# Changing a minibinder against an invasion associated locus B family protein

The target is an invasion associated locus B family protein from Thioalkalivibrio.

Target sequence: MLGALVALAPTIASGQQAQQPAPAPGQAPAQAPQPVQQEPEVTTHQDWESLCWELDDGSEFCQMQQTLQVENQGQQGPYLQTTVRSEGDRHVMELLLPLGVDLRPGIVMQVDEGEERNAGFVTCIQQGCVAATELTDEMLGELRGGRELNVGFRPLQSEQVLVFDVSLMGFTAASNRL

Starting binder sequence: RISYKEAFKIFVEGLQYLKEDKPDIKFEDDEKVREEIKKFILKNYPKYKDNEKDLDAIIAFFIMMIKQLQ

Predicted structure:
Amino acid sequence: MLGALVALAPTIASGQQAQQPAPAPGQAPAQAPQPVQQEPEVTTHQDWESLCWELDDGSEFCQMQQTLQVENQGQQGPYLQTTVRSEGDRHVMELLLPLGVDLRPGIVMQVDEGEERNAGFVTCIQQGCVAATELTDEMLGELRGGRELNVGFRPLQSEQVLVFDVSLMGFTAASNRL
Amino acid sequence: RISYKEAFKIFVEGLQYLKEDKPDIKFEDDEKVREEIKKFILKNYPKYKDNEKDLDAIIAFFIMMIKQLQ
């Protein structure tokens, strides 16, 4: 329901909720706005999708995603899912990688031939392991201006990195909806 | 650095090789699987003869993928 890892079943956390009074006994605490529908409206921007929900306060919540899945001889491999969303005045990128990766070094991200940046793993679920990072304005600018996001991970017991190449075609258009 | 797409291609081909040419192999036997896949990779992808780190990473990826089938 929420972005890649943060499901709506738990509370949607927001910094603005910290300024509300504690609820009276027997009342649920104040919550962030909730979607009025379960399924988002989906818009395609080349290689990226925007998923947007209308919230019960009349605002809109969007996230963007891309699923990269390799195929060989009719066999489909594990996929990488990249999700970007706004959390208040911040942008967060989450990447779902296959199970069995070495969690300790995290992942490496690089736009084209640019600066390598690291992100740590947060958790593993049945579908894979999630790495996450906050996007600075500089990183967001690099993603908007780039052709490929190279995502590197290490298989367990490996000294070398395997790399997914994530298309950035449509990233700017999708990011403008966030 | 090794492309995930190439590593997956080698996995598909290597798994087929094990099933067809080594039907008695136990996939739980990591050392035997590593041995056989190393032979397969070096025969069909000789460029890895001179890059042992990349070879080891492809083998480690193969083992990673095999464990997901069990």

All structures and binding outcomes here come from computation, and none has been measured.

## 1. Lys53→Leu

Q: Binder Lys53, in helix 4, only grazes target Glu159 and Gln160. Is Lys53→Leu predicted to make a weaker binder?

A: No, a stronger one is predicted, and this mutant becomes the running best. Leucine grazes the same residues. Elsewhere, binder Met64 gains contact with target Val101, while binder Tyr4 loses its hydrogen bond to the backbone of target Pro78. These contacts do not clearly explain the gain.

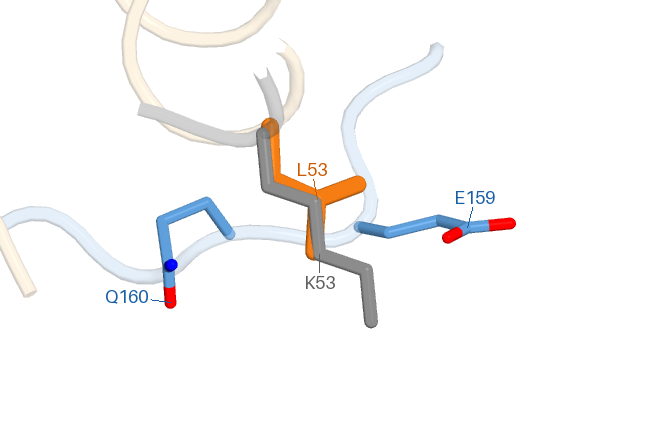
Lys53→Leu, with the old side chain in gray, the new one in orange, and target Glu159 and Gln160 in blue. Only one of the repeated predictions is pictured each time, with dashes for its possible hydrogen bonds; the discussion ignores those that don't recur across predictions.

## 2. Met65→Ser

Q: Binder Met65, in helix 4, rests against target Pro78. Judge the Met65→Ser mutant: does predicted binding drop?

A: Yes, it drops sharply in the prediction, and Met65 stays. The mutant cannot be placed reliably on the target, so its contacts are unknown. A short, polar serine probably cannot replace methionine's hydrophobic contact with the proline ring.

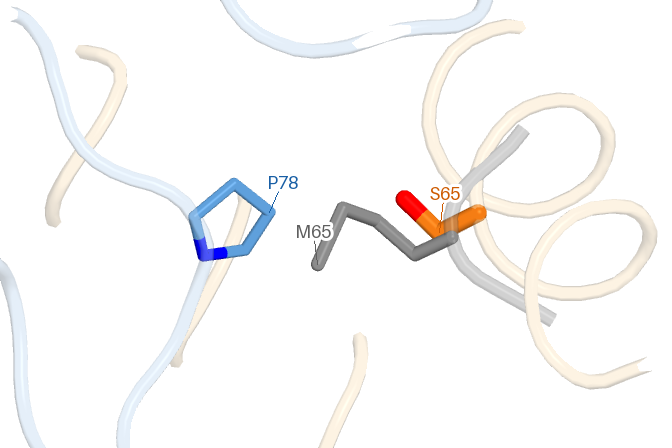
Met65→Ser beside target Pro78.

## 3. Val12→Lys

Q: Binder Val12, in helix 1, lies against target Asn72, Gln73 and Gln75. Is the modelled effect of Val12→Lys on affinity positive, negative or null?

A: Strongly negative, so the running best keeps valine. Lys12 finds no lasting partner, and nearby binder Phe8 loses target Glu71 and Asn72, amid other rearrangements. A long, charged side chain seems to fit this polar stretch less snugly than valine and to unsettle its neighbours.

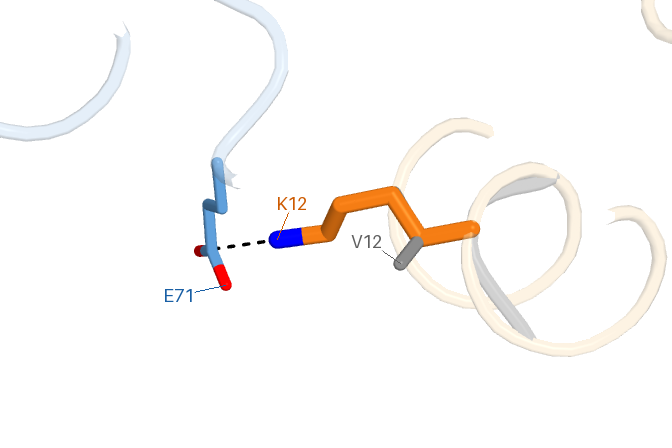
Val12→Lys near target Glu71, with the old binder laid onto the new pose.

## 4. Tyr4→Val

Q: Binder Tyr4, in helix 1, touches target Val70, Leu80, Phe153 and Phe164, and its backbone hydrogen-bonds to that of target Val163. What is the expected binding outcome of Tyr4→Val relative to the running best?

A: Likely improved, and the change is carried forward. Val4 keeps the backbone bond and nestles against target Phe153, Leu162, Val163 and Phe164. Binder Phe8 and Phe61 now reach target Pro78, and binder Arg1 gains a salt bridge to target Asp165, though binder Ile2 loses its backbone bond to target Val161. A compact side chain may let the binder settle more closely onto this hydrophobic patch.

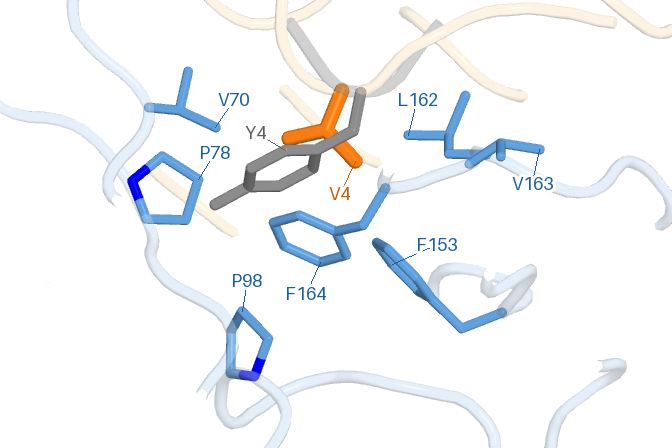
Tyr4→Val among target Val70, Pro78, Phe153, Leu162, Val163 and Phe164.

## 5. Ser3→Lys

Q: Binder Ser3, in the N-terminal loop, just brushes target Val163 and Asp165. Is Ser3→Lys predicted to weaken the interaction?

A: No, the modelled interaction is essentially unaffected, and the running best stands. Lys3 forms a salt bridge with target Asp165, but binder Arg1 switches from that residue to target Glu116. Trading partners at the surface, where water screens charges, probably yields little.

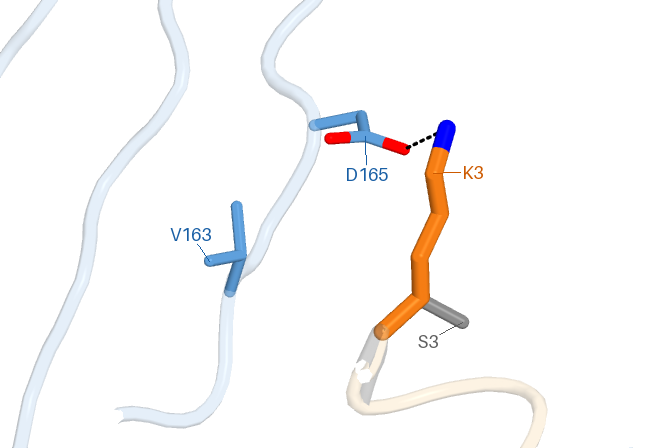
Ser3→Lys beside target Val163 and Asp165.

## 6. Ala57→Trp

Q: Binder Ala57, in helix 4, sits against target Gln160. What is the predicted binding consequence of Ala57→Trp?

A: Decline. It is a large one, and alanine is retained. No trustworthy arrangement of the complex emerges. The likely reason is that the helix passes too close to the target here to leave room for an indole ring.

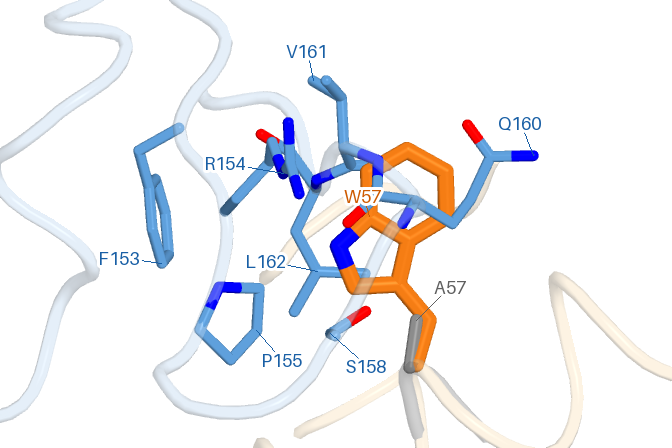
Ala57→Trp laid onto the earlier design's pose, near target Pro155, Gln160 and Leu162.

## 7. Val4→Phe

Q: Binder Val4 contacts target Phe153, Leu162, Val163 and Phe164. Is Val4→Phe expected to make a weaker binder?

A: Yes, a much weaker one is expected, so valine stays. Phe4 keeps the backbone bond to target Val163 and reaches target Val70 and Pro78. However, binder Phe61 loses target Pro78, binder Val12 loses target Gln75, and binder Arg1 loses its salt bridge. Since valine also beats tyrosine, the trouble is probably the bulk of the ring.

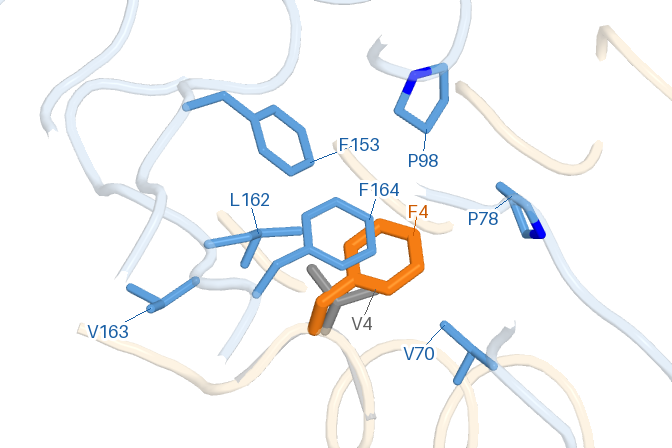
Val4→Phe among target Val70, Pro78, Phe153, Leu162 and Phe164.

## 8. Lys47→Glu

Q: Binder Lys47, in helix 3, has no persistent contact with the target. Judge the Lys47→Glu mutant: does computed binding drop?

A: No, it holds steady, and the change is not adopted. Glu47 likewise stays clear of the target, which probably explains why reversing the charge matters so little.

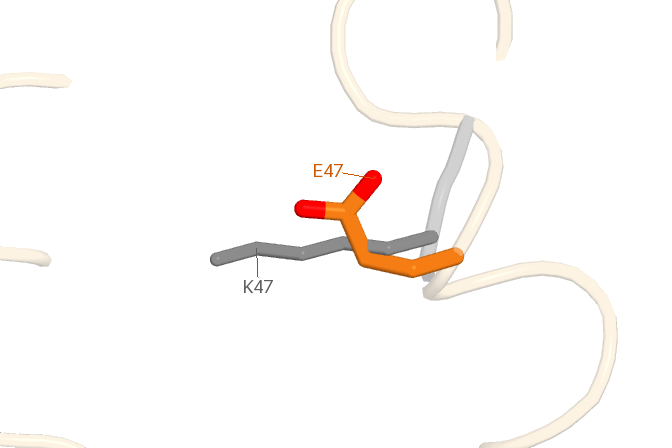
Lys47→Glu, with no target residue close enough to be drawn.

## 9. Gln68→Asn

Q: Binder Gln68, in helix 4, hydrogen-bonds to the backbone of target Leu99. Is the predicted effect of Gln68→Asn on affinity positive, negative or null?

A: Null, and the running best keeps glutamine. Asn68 bonds to the same backbone, suggesting that an amide can do this job even on a side chain one carbon shorter.

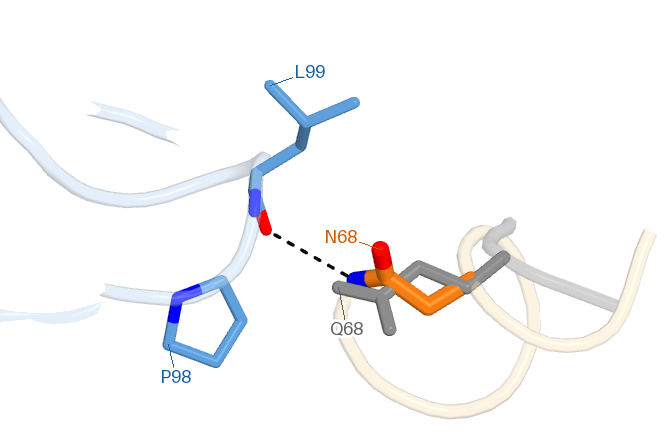
Gln68→Asn beside target Pro98 and Leu99.

## 10. Leu53→Lys

Q: Binder Leu53 skims target Glu159 and Gln160. How is Leu53→Lys, which restores the starting residue, expected to bind relative to the running best?

A: Likely comparably, so leucine remains. Lysine makes the same marginal contacts. The advantage of leucine in mutant 1 does not reappear with Val4 in place, so any preference at this edge position may depend on the rest of the binder.

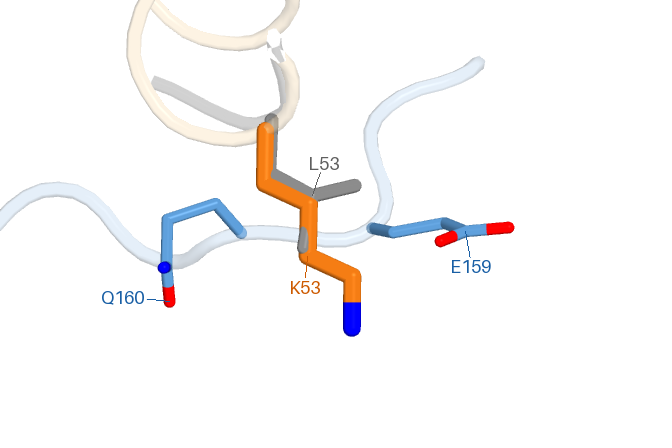
Leu53→Lys beside target Glu159 and Gln160.

## 11. Arg1→Lys

Q: Binder Arg1, at the N-terminus, leans on target Val163 and forms a salt bridge with target Asp165. Does Arg1→Lys weaken the modelled interaction?

A: No, it is essentially unaffected, and arginine stays. Lys1 still touches target Val163 but pairs with target Glu116 instead. Either long, positive side chain seems able to find an acidic partner here.

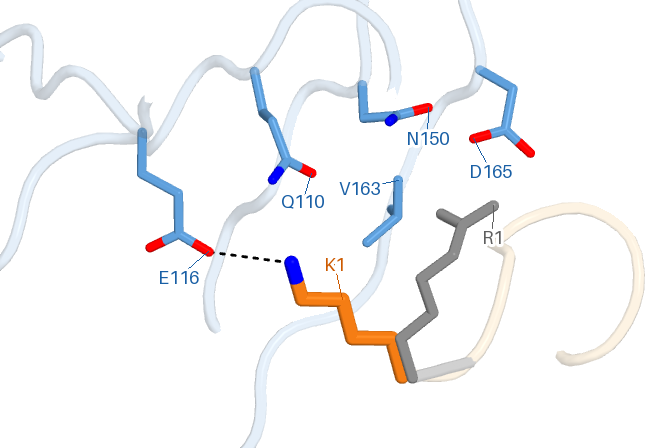
Arg1→Lys near target Glu116, Val163 and Asp165.

## 12. Arg1→Met + Val4→Ala

Q: Binder Arg1 engages target Val163 and Asp165, while binder Val4 covers target Phe153 and Leu162 through Phe164. What verdict describes the predicted binding consequence of Arg1→Met + Val4→Ala?

A: Decline. The fall is steep, and neither change is kept. Met1 cannot form a salt bridge and hardly reaches the target. Ala4 retains the backbone bond, but its packing shrinks to target Phe164. Lost charge pairing and an underfilled hydrophobic patch could both contribute, and this mutant cannot separate them.

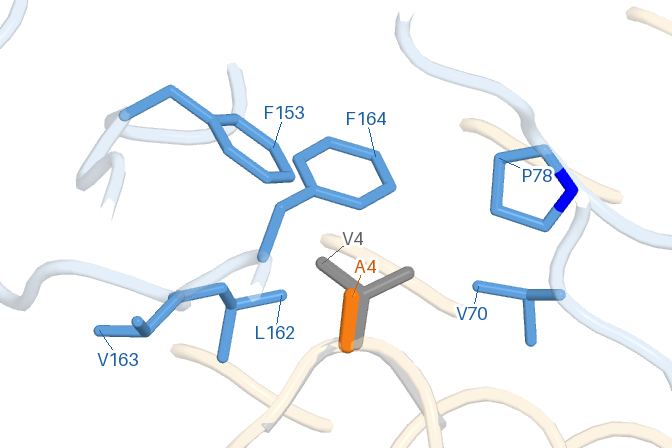
The Val4→Ala change among target Phe153, Leu162, Val163 and Phe164.

## 13. Phe8→Trp

Q: Binder Phe8, in helix 1, spreads over target Val70 through Asn72 and Gln75 through Pro78. Is Phe8→Trp predicted to make a weaker binder?

A: No, predicted binding is about unchanged, and phenylalanine stays. Trp8 covers much the same surface and hydrogen-bonds to the backbone of target Gln75. Binder Arg1 loses its salt bridge and binder Val12 loses target Asn72, which may offset the new bond. The site appears to have room for a larger flat ring.

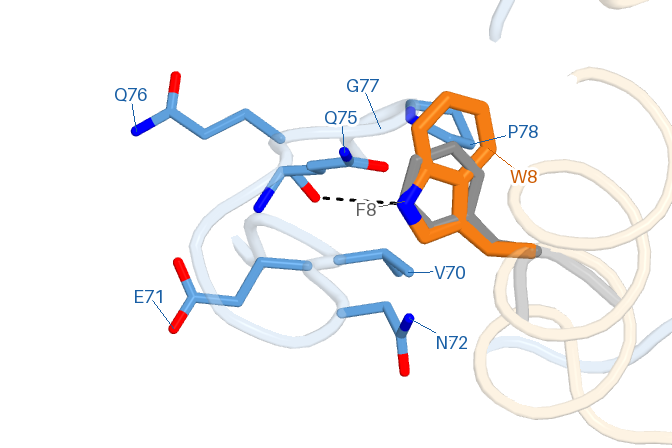
Phe8→Trp against target Val70 through Asn72 and Gln75 through Pro78.

## 14. Val4→Met + Met65→Tyr

Q: Binder Val4 sits on target Phe153 and Leu162 through Phe164, and binder Met65 meets target Pro78. Judge the Val4→Met + Met65→Tyr mutant: does predicted binding drop?

A: Yes, it drops, and the running best is unchanged. Met4 adds target Pro78 to valine's contacts, and Tyr65 touches target Gly77 and Pro78. Among other shifts, binder Met64 loses target Pro98 and Phe153. The larger side chains may crowd the area around target Pro78, though neither change can be blamed alone.

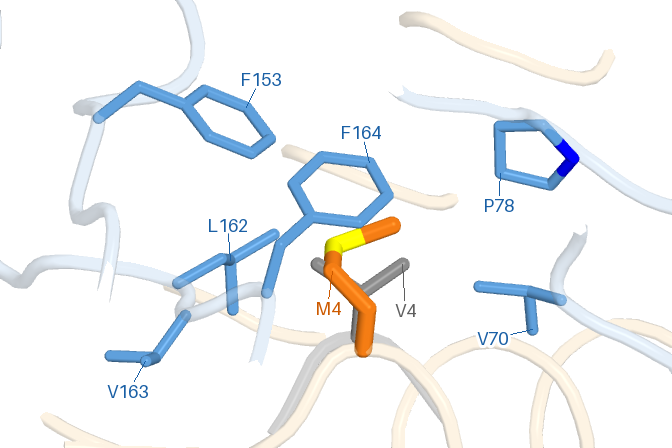
The Val4→Met change among target Pro78, Phe153, Leu162, Val163 and Phe164.

## 15. Ile2→Lys + Phe8→Glu

Q: Binder Ile2, in the N-terminal loop, touches target Leu162 and pairs backbones with target Val163. Binder Phe8 covers target Val70 through Asn72 and Gln75 through Pro78. Is the computed effect of Ile2→Lys + Phe8→Glu on affinity positive, negative or null?

A: Strongly negative, and both changes are discarded. The binder shifts on the target. Lys2 preserves isoleucine's contacts and adds a backbone bond to target Val161. Glu8 touches target Val70 and hydrogen-bonds to target Tyr79, giving up most of the ring's footprint. That loss is a plausible cause, but neither change is tested alone.

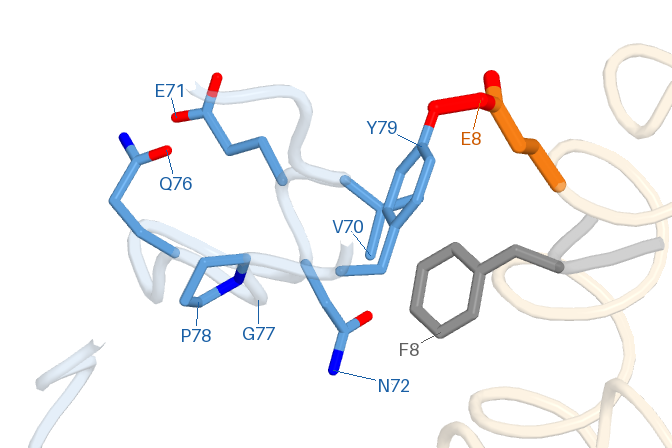
The Phe8→Glu change near target Val70, Asn72, Pro78 and Tyr79.

## 16. Lys9→Arg

Q: Binder Lys9, in helix 1, lies against target Asn72. What binding outcome is expected for Lys9→Arg relative to the running best?

A: Likely comparable, so lysine is retained. Arg9 keeps the contact with target Asn72, while binder Val12 loses its own. The two long, positive side chains appear interchangeable here.

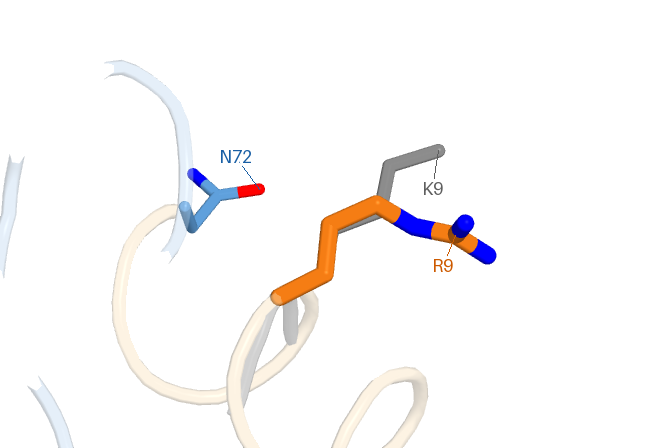
Lys9→Arg beside target Asn72.

## 17. Ile2→Val + Ser3→Lys

Q: Binder Ile2 contacts target Leu162 and the backbone of target Val163, while binder Ser3 lightly touches target Val163 and Asp165. Is Ile2→Val + Ser3→Lys predicted to weaken the interaction?

A: No, the modelled interaction tightens, and this mutant becomes the running best. Val2 keeps isoleucine's contacts, and Lys3 takes over the salt bridge to target Asp165 from binder Arg1. Binder Leu53 now rests on target Gln160 and binder Ala57 on target Leu162, although binder Asp54 loses its hydrogen bond to target Gln160. Ser3→Lys alone is neutral in mutant 5, so the smaller Val2 probably matters, by itself or together with Lys3, perhaps by letting helix 4 settle closer.

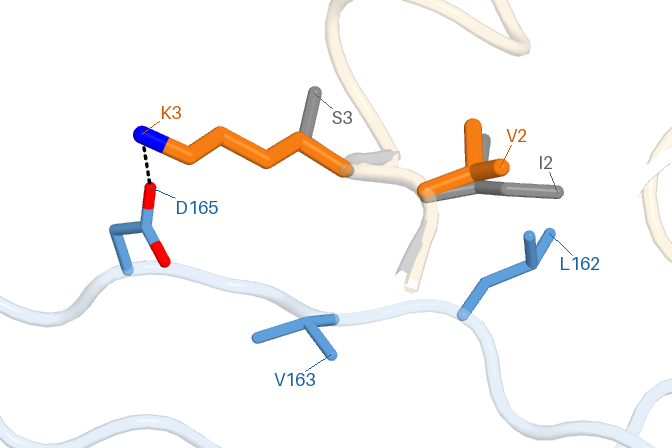
Ile2→Val + Ser3→Lys along target Leu162, Val163 and Asp165.

## 18. Lys3→Arg + Phe8→Tyr

Q: Binder Lys3 pairs with target Asp165, and binder Phe8 lies across target Val70 through Asn72 and Gln75 through Pro78. What is the predicted binding consequence of Lys3→Arg + Phe8→Tyr?

A: None. The running best stands. Arg3 forms salt bridges with target Glu148 and Asp165, and Tyr8 keeps the ring's contacts while hydrogen-bonding to the backbone of target Gln76. The added polar bonds may only repay the cost of displacing water.

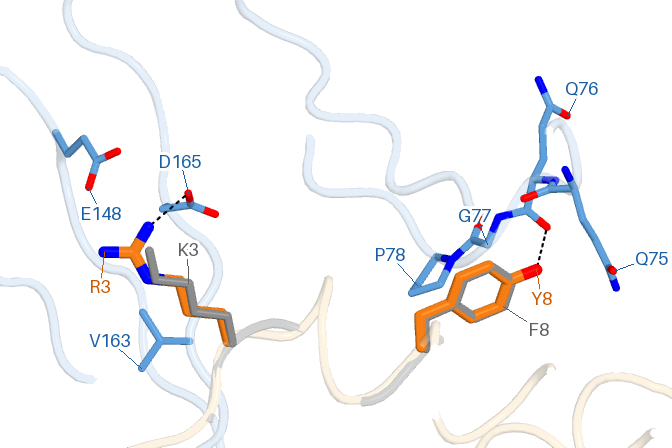
Lys3→Arg + Phe8→Tyr with target Gln76, Pro78, Glu148 and Asp165.

## What this target wants from a binder

The best design overall is mutant 17, which carries Ile2→Val + Ser3→Lys + Tyr4→Val + Lys53→Leu. It is predicted to bind far better than the starting design, and its interface is modelled with confidence.

Final binder sequence: RVKVKEAFKIFVEGLQYLKEDKPDIKFEDDEKVREEIKKFILKNYPKYKDNELDLDAIIAFFIMMIKQLQ

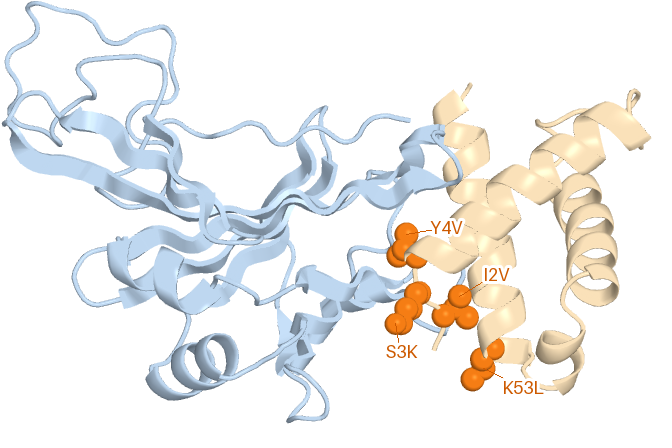
The whole final complex, with the target in pale blue, the binder in pale orange, and side chains that differ from the start as orange spheres.

The predictions favor a binder whose positions 2 and 4 pair backbones with target Val163 and carry compact, branched hydrophobic side chains. Valine is the best residue tried at position 4, facing target Phe153, Leu162 and Phe164. Val2 does well alongside a positive residue at position 3, opposite target Asp165.

They also favor an aromatic ring at binder position 8, where phenylalanine, tryptophan and tyrosine all appear to fit the surface between target Val70 and Pro78, with valine nearby at position 12. In binder helix 4, they favor a small residue at position 57 and methionine at position 65, beside the hydrophobic contacts of Phe61 and Met64. Either amide serves at position 68, and either lysine or arginine at positions 1 and 9.

The predictions argue against an aromatic ring at binder position 4, lysine at 12, tryptophan at 57 and serine at 65. Alanine or methionine at 4 and glutamate at 8 are also suspect, though each is seen only alongside another change. Overall, side chains of fitting size seem to do more for predicted binding than extra hydrogen bonds or salt bridges.